Target, UPF0102 protein GXZ86_02520 from Eubacteriales: MKKSYEKGLQGEQIAAQYLEAIGYKILKTRYRIIGGEIDLIVKDGDVTCFVEVKYRPDARLGDALDAITEKKLARIAYAKKVWLQEHPATKTRTDIVEITRAGVRLLKGE

Starting nanobody, numbered sequentially along its chain: QVQLVETGGGLVQPGGSLRLSCTASGFTFENYVMTWYRQAPGKQRELVAVILPIGIPINYTDSVRGRFTISRDNTKNMVYLQMNSLKPEDTAVYYCNVAMKNSWGQGTQVTVSS

In silico complex, binder last:
């Protein structure tokens, strides 16, 4: 319980720190609204990126990603809609940041 | 207050080696991603290598891959950069940095010249 919660929080913090270190601008961490959630919202230049973090310290880099459930996808889509109503953007992307013992993999959507 | 002190720079011939050290204080070092950057004359600061809190090095820039090794000692609040097979294009001021603290040290000069 504590271990799982600490890993989740640690993973999101590490991902934000990593993305900032490689040149992204962090706009929001742990965006939570009724009916929706996004782990990180960042800027890659003029592109607004909605980021899902997978923190898997026991997995190898390149192992198959667990599928994001349809329920989770719907919650993400709703949170994106709400964010964009408040913060209009012309270019958006949804990314996955996977953190394992082997390193970090950034999977850019398009 | 966050403090980062880089040491270990110097003048070295091509093919030589240097080990840079960074002493960190003023934050819970073991919880943070640490990075090395470098800035050559007339160029923008560029990322060299990133190391996770758990000691896993990642994201070496291509020009240093296989030659440089980032490491850390969380018991001493230290980050290191072992630089082997140095080339003239590695000449720069090297900085360590802690992510999301907007804090930089003075850097340490590395000069690779025949």
């Amino acid at each position: 319980m504590k271990k799982s919660y600490e890993k989740g929080l640690q993973g999101e913090q590490i991902a934000a720190q990593y993305l900032e270190a490689i040149g992204y601008k962090i706009l929001k961490t742990r965006y939570r609204i009724i009916g929706g959630e996004i782990d990180l919202i960042v800027k890659d230049g003029d592109v607004t990126c909605f980021v899902e973090v997978k923190y898997r310290p026991d997995a190898r880099l390149g192992d198959a990603l667990d599928a994001i459930t349809e329920k989770k996808l719907a919650r993400i889509a709703y949170a994106k809609k709400v964010w964009l109503q408040e913060h209009p953007a012309t270019k958006t992307r949804t990314d996955i940041v996977e953190i394992t013992r082997a390193g970090v993999r950034l999977l850019k959507g398009e | 207050q966050v403090q980062l002190v880089e040491t270990g720079g110097g003048l070295v011939q091509p093919g030589g080696s240097l080990r840079l050290s960074c002493t960190a204080s003023g934050f819970t070092f073991e919880n943070y991603v640490m990075t090395w950057y470098r800035q050559a004359p007339g160029k923008q600061r560029e990322l060299v290598a990133v190391i996770l809190p758990i000691g896993i090095p990642i994201n070496y820039t291509d020009s240093v891959r296989g030659r440089f090794t980032i490491s850390r000692d969380n018991t001493k609040n230290m980050v290191y950069l072992q630089m082997n097979s140095l080339k003239p294009e590695d000449t720069a001021v090297y900085y360590c940095n802690v992510a999301m603290k907007n804090s930089w040290g003075q850097g340490t000069q590395v000069t690779v010249s025949s």

All structures and binding outcomes described here were predicted by computation, not measured.

## Design 1: V50R and P53D

In the binder's CDR2, V50 grazed target Y18 and P53 rested against target I14. The double substitution ranked far worse than the starting nanobody, which remained the reference, meaning the best design so far. No reliable binding mode emerged. Charges may have been poorly accommodated beside these largely nonpolar target residues.

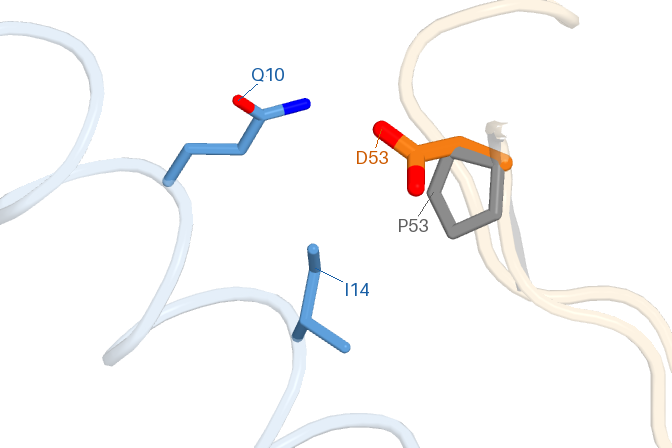
P53D overlaid on the reference pose near target Q10 and I14, with the old side chain gray, the new one orange and target residues blue. Each close-up shows one of several predicted models, with close polar atoms joined by dashes; only those that persist from model to model count as bonds in the text.

## Design 2: M34L and I56T

Binder M34 in CDR1 had no consistent target contact, while I56 in CDR2 leaned on target R101. The pair was predicted to stabilize the complex and became the reference. L34 likewise made no lasting contact, but T56 touched target R101 and A102 and hydrogen-bonded to the R101 backbone. Binder I54 also reached R101, while I58 lost target G103. A hydroxyl pairing with the target loop's backbone plausibly helped, although neither substitution was tested alone.

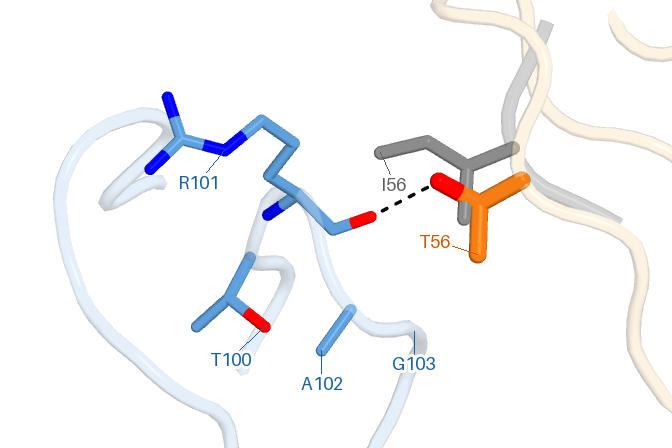
I56T beside target T100, R101, A102 and G103.

## Design 3: N31F and A99L

Binder N31 in CDR1 brushed target Q17, and A99 in CDR3 sat against the same helix residue. Enlarging both ranked far worse, and the nanobody could not be placed with confidence. Leucine may have crowded the helix where alanine fitted, but the phenylalanine could also have been responsible.

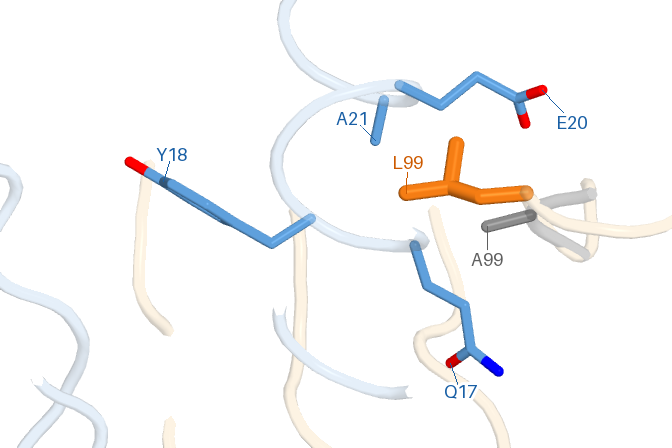
A99L overlaid on the reference pose near target Q17, Y18, E20 and A21.

## Design 4: Y32N

Binder Y32 in CDR1 lay against target Q17. Asparagine ranked better and was carried forward. N32 kept that contact and added a hydrogen bond, while backbone hydrogen bonds appeared from binder N31 to target Q13 and from binder A99 to Q17. A small amide, able to both donate and accept hydrogen bonds, probably suited the glutamine.

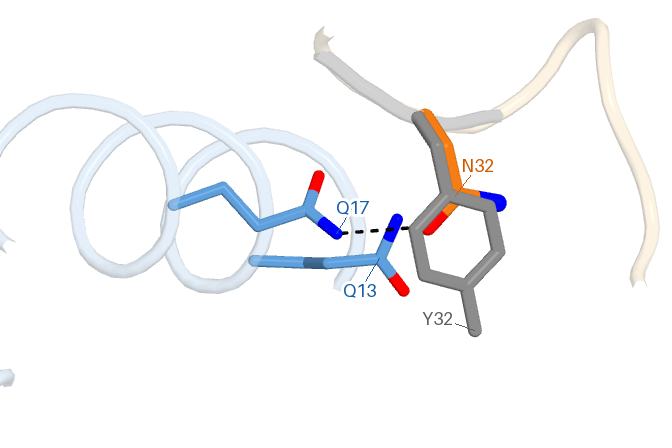
Y32N beside target Q13 and Q17.

## Design 5: V50A

Binder V50 in CDR2 now made only glancing contact with target A21. Trimming it to alanine was predicted to destabilize the complex greatly, leaving no dependable pose. So faint a contact did not explain the loss; valine may have supported the shape of CDR2.

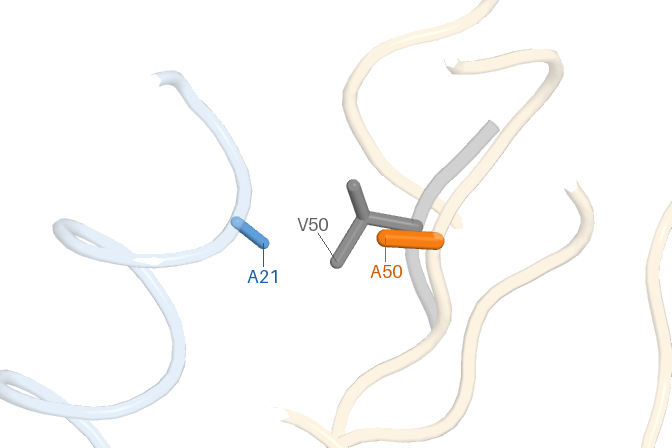
V50A near target A21.

## Design 6: V98N

Binder V98 in CDR3 only skimmed target Q17. The asparagine design ranked far worse and gave no convincing complex. Target contacts offered little explanation, though a polar group might have disturbed the nanobody's own packing at the base of the loop.

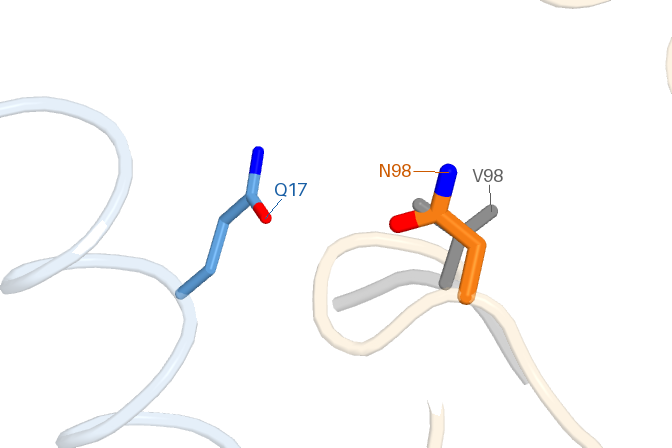
V98N near target Q17.

## Design 7: L52Q

Binder L52 in CDR2 nestled against target G103 and V104. With glutamine, the design ranked far below the reference, and its placement became uncertain. An amide was probably a poor replacement for leucine on this nonpolar patch, where it would shed water without an obvious hydrogen-bonding partner.

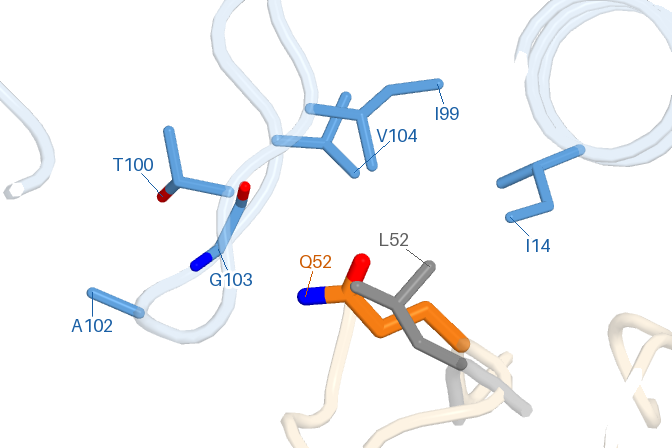
L52Q among target I14, I99, G103 and V104.

## Design 8: N32S

Binder N32 touched target Q17 and hydrogen-bonded to it. Serine was predicted to destabilize the complex, so asparagine stayed. S32 only grazed target Q13 and Q17, and binder T56 lost its packing against target R101. Serine was presumably too short to preserve the hydrogen bond.

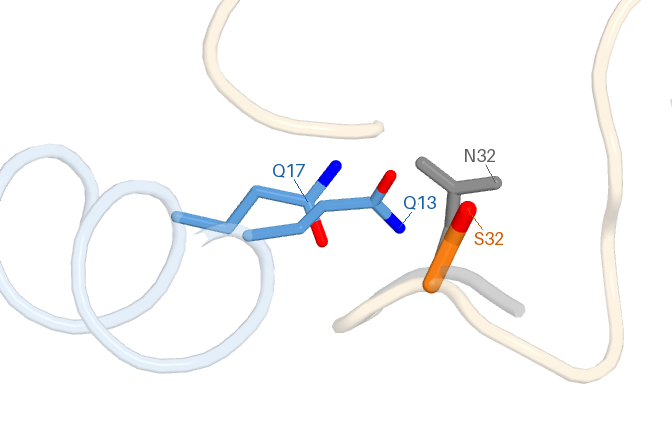
N32S beside target Q13 and Q17.

## Design 9: L52P and N59Y

In CDR2, binder L52 contacted target G103 and V104, and binder N59 lay against target Y18. The combination ranked far worse, with no trustworthy arrangement of the two chains. Proline could have both removed nonpolar contact and distorted the backbone, although its effect was not separated from the tyrosine's.

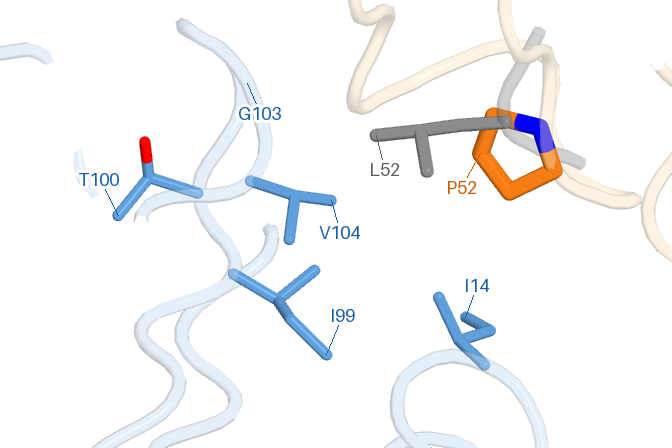
L52P among target I14, I99, G103 and V104.

## Design 10: I54L

Binder I54 in CDR2 rested on target R101. Leucine ranked about the same, and the reference kept isoleucine. L54 made only marginal contact with R101, suggesting that close packing there mattered little in this background.

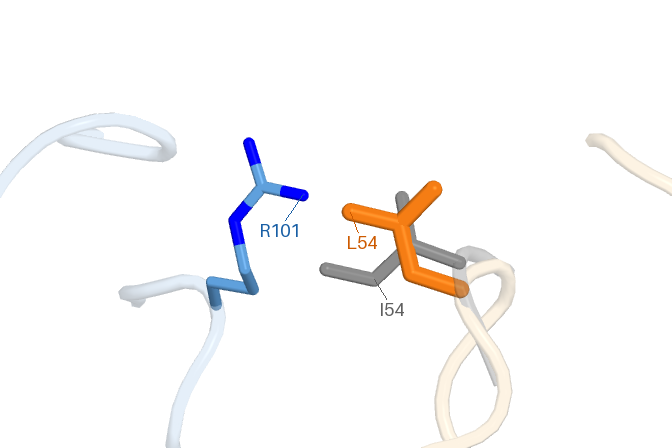
I54L beside target R101.

## Design 11: V33I

Binder V33 in CDR1 fitted against target I14 and Q17 and made a backbone hydrogen bond to Q17. Adding one carbon was predicted to destabilize the complex severely. No clear binding mode remained, perhaps because the space against the helix could not take a larger side chain.

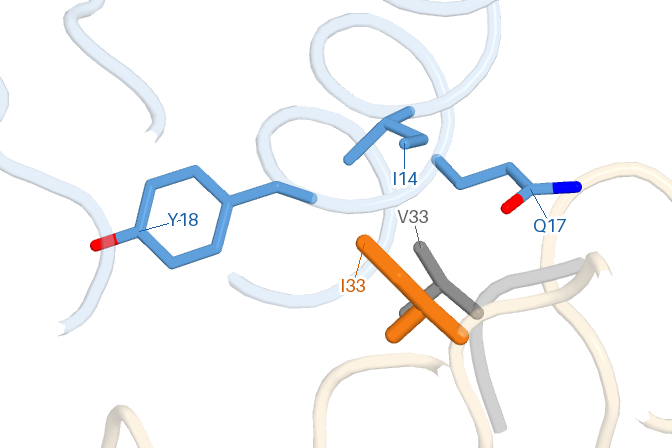
V33I beside target I14, Q17 and Y18.

## Design 12: V33G

This substitution removed the same binder side chain from its place against target I14 and Q17. It too ranked far worse and could not be positioned reliably. Glycine probably left a gap and loosened the backbone. Together with the isoleucine result, this suggested a narrow size preference.

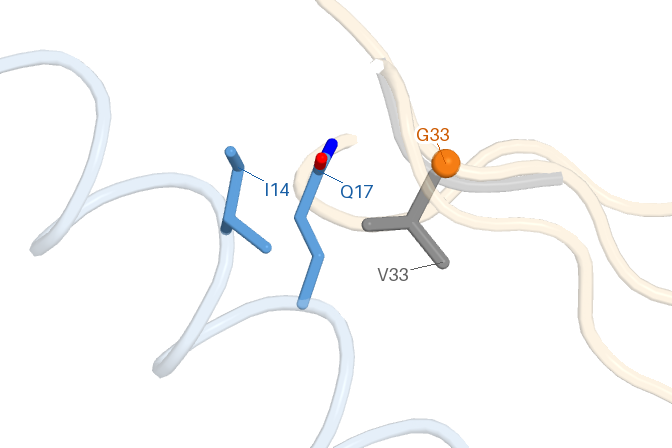
V33G overlaid on the reference pose near target I14 and Q17.

## Design 13: N32K and T56V

Binder N32 hydrogen-bonded to target Q17, while binder T56 touched target R101 and A102 and bonded to the R101 backbone. Replacing both ranked far worse and yielded no credible pose. Valine resembles threonine in shape but lacks its hydroxyl, and lysine is longer than asparagine and charged, so either could have broken a polar anchor.

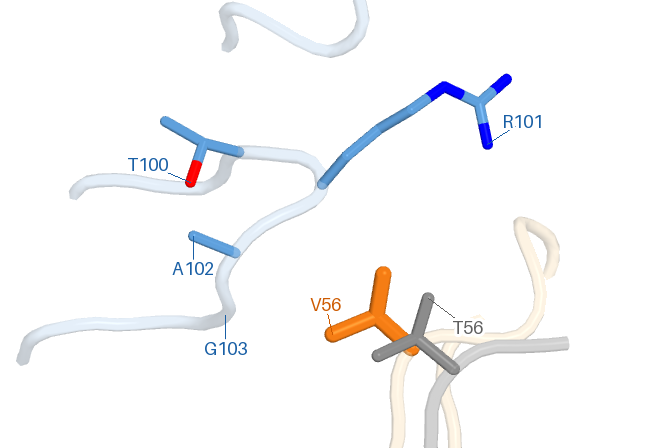
T56V beside target T100, R101, A102 and G103.

## Design 14: I54M and N59Y

Binder I54 and N59 contacted target R101 and Y18, respectively. This design ranked worse than the reference. M54 merely brushed target Y55, and Y59 found no stable contact. Binder framework residue Y37 lost its hydrogen bond to the target A21 backbone, and binder T56 lost its packing against R101. These scattered losses suggested that the nanobody had shifted, possibly to accommodate the bulky tyrosine.

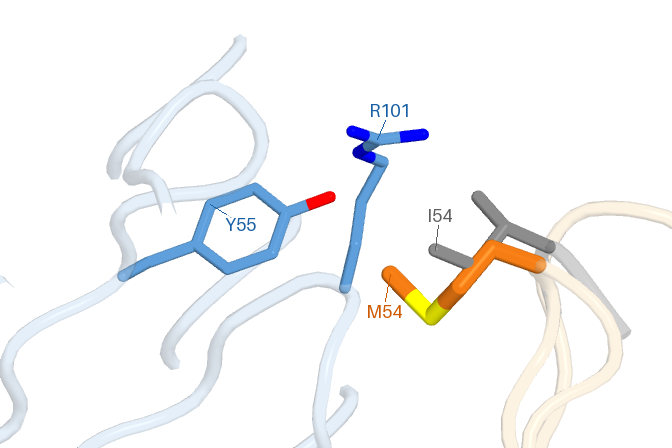
I54M near target Y55 and R101.

## Design 15: L52F

An aromatic ring replaced binder L52, which sat against target G103 and V104. The substitution was predicted to be strongly destabilizing, and the binding geometry was left unresolved. Hydrophobicity alone seemed insufficient here; leucine's size and shape probably mattered too.

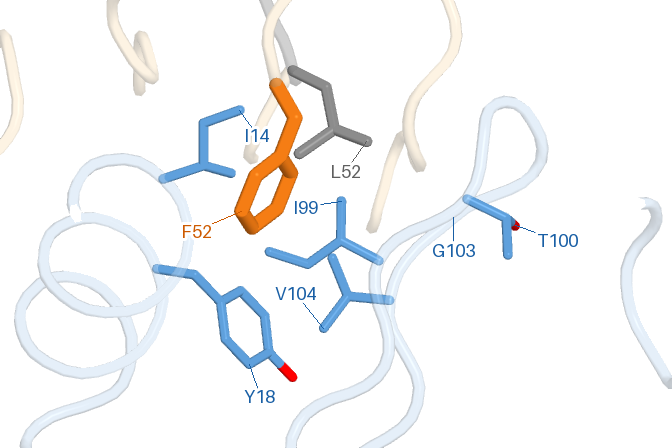
L52F overlaid on the reference pose among target I14, Y18, G103 and V104.

## Design 16: M100R

Binder M100 in CDR3 lay across target A16, Q17, E20 and I26, with a backbone hydrogen bond to E20. Arginine ranked worse. R100 retained all those contacts and added a salt bridge to E20, so the contacts did not explain the result. The cost of partly burying a charge may have outweighed the ion pair.

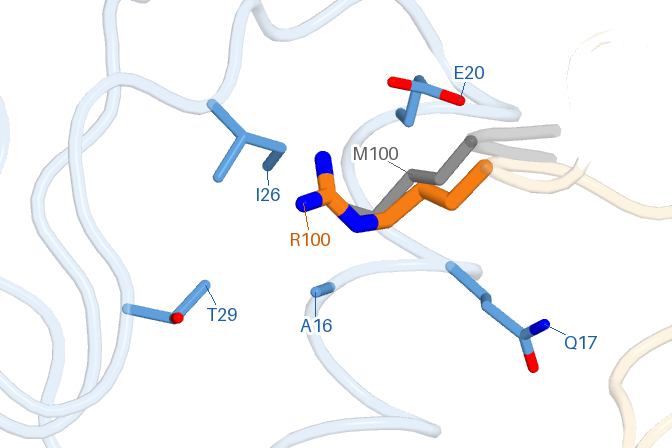
M100R among target A16, Q17, E20 and I26.

## Design 17: N31I and I58T

Binder N31 made a backbone hydrogen bond to target Q13, and binder I58 in CDR2 touched target Y18, G103 and V104. Together the substitutions were predicted to stabilize the complex, and both entered the reference.

The I31 backbone bonded to target Q17 instead, and T58 kept Y18 and V104. Binder L52 gained target I14 and Y18, and binder T56 added a hydrogen bond to the target T100 backbone. In exchange, binder N32 and V33 lost packing against target Q17 and I14, respectively, and binder A99 lost its bond to Q17. The interface appeared to have resettled in favor of CDR2, though neither substitution could be credited alone.

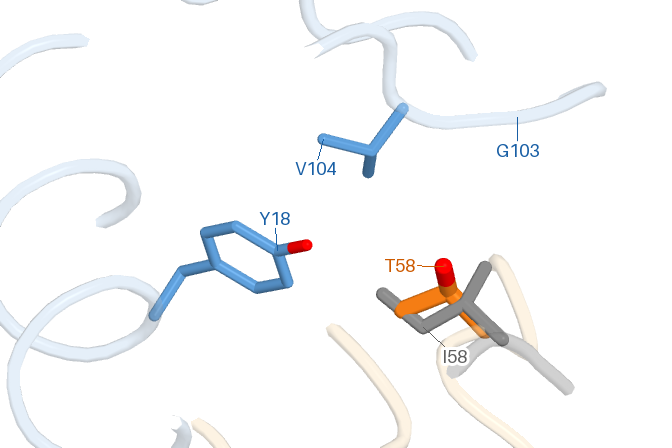
I58T beside target Y18, G103 and V104.

## Design 18: N32Y

Binder N32 now met target Q17 only through a hydrogen bond. Restoring the original tyrosine ranked better and gave a new reference. Y32 traded that bond for packing against Q17, and binder framework residue L47 reached target I22. This reversal of design 4 suggested that the ring fitted better than the amide once positions 31 and 58 had changed.

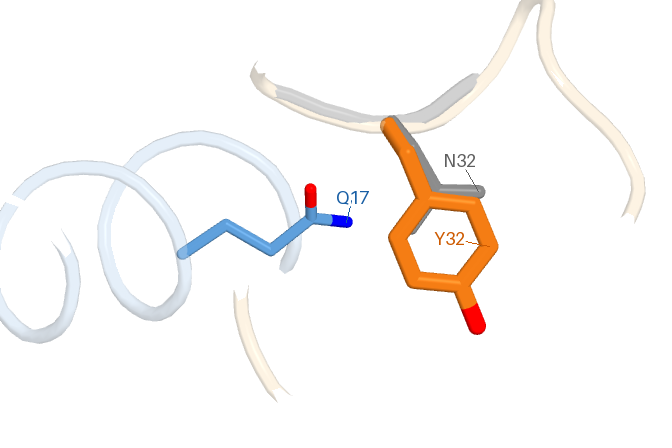
N32Y beside target Q17.

## Design 19: Y32R and I54A

Binder Y32 leaned on target Q17, and binder I54 on target Y55 and R101. The design ranked far worse. R32 touched Q17 and hydrogen-bonded to it, but A54 had no persistent contact. Binder L47 lost target I22, and binder L52 lost target I14 and Y18 while gaining G103; binder T56 gained target A102. Reduced nonpolar packing was a likely cause, but either substitution could have triggered it.

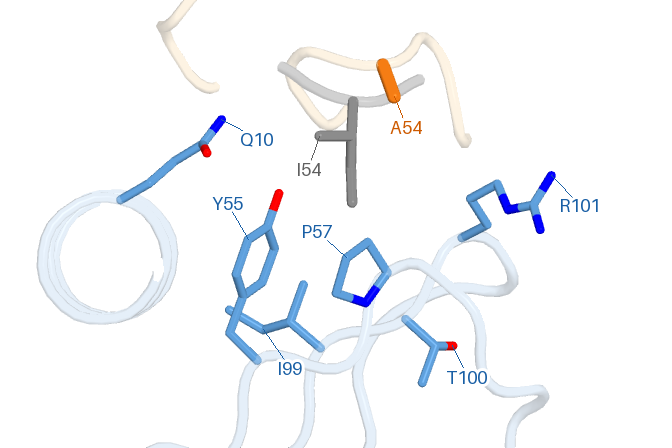
I54A near target Y55, P57, I99 and R101.

## What the predictions favored

The best design overall was design 18, which carried N31I, M34L, I56T and I58T and ranked far better than the start: QVQLVETGGGLVQPGGSLRLSCTASGFTFEIYVLTWYRQAPGKQRELVAVILPIGTPTNYTDSVRGRFTISRDNTKNMVYLQMNSLKPEDTAVYYCNVAMKNSWGQGTQVTVSS

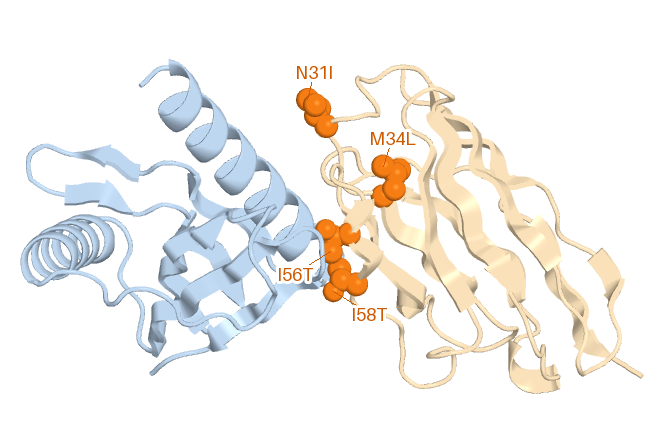
The whole final complex, with the target pale blue, the binder pale orange and side chains differing from the start as orange spheres.

Its confidently predicted interface joined two target regions. On the helix, target Q17 took backbone hydrogen bonds from binder I31 and V33 and was surrounded by binder Y32, V33, A99 and M100. Binder N59 hydrogen-bonded to target Y18, the binder M100 backbone to target E20, and binder Y37 to the target A21 backbone, while binder L47 covered target I22. Around the loop, binder T56 bonded to the backbone of target T100 and R101, and binder I54 met target Y55 and R101. Binder L52 and T58 bridged the regions through target Y18 and V104, with binder L52 and P53 also touching target I14.

In the binder, the predictions favored closely fitted nonpolar side chains: valine at 33 and 50, leucine at 52, valine at 98, methionine at 100, and isoleucine or leucine at 54. Threonine was favored at 56 and 58, though each arrived with a second substitution. Position 32 preferred asparagine or tyrosine depending on the rest of the interface, making it worth retesting after other changes.

The predictions argued against resizing binder V33 or L52, and against treating the lightly contacting V50 and V98 as free to vary. Both designs containing N59Y ranked worse, as did every design that introduced a charge, although only M100R tested a charge alone.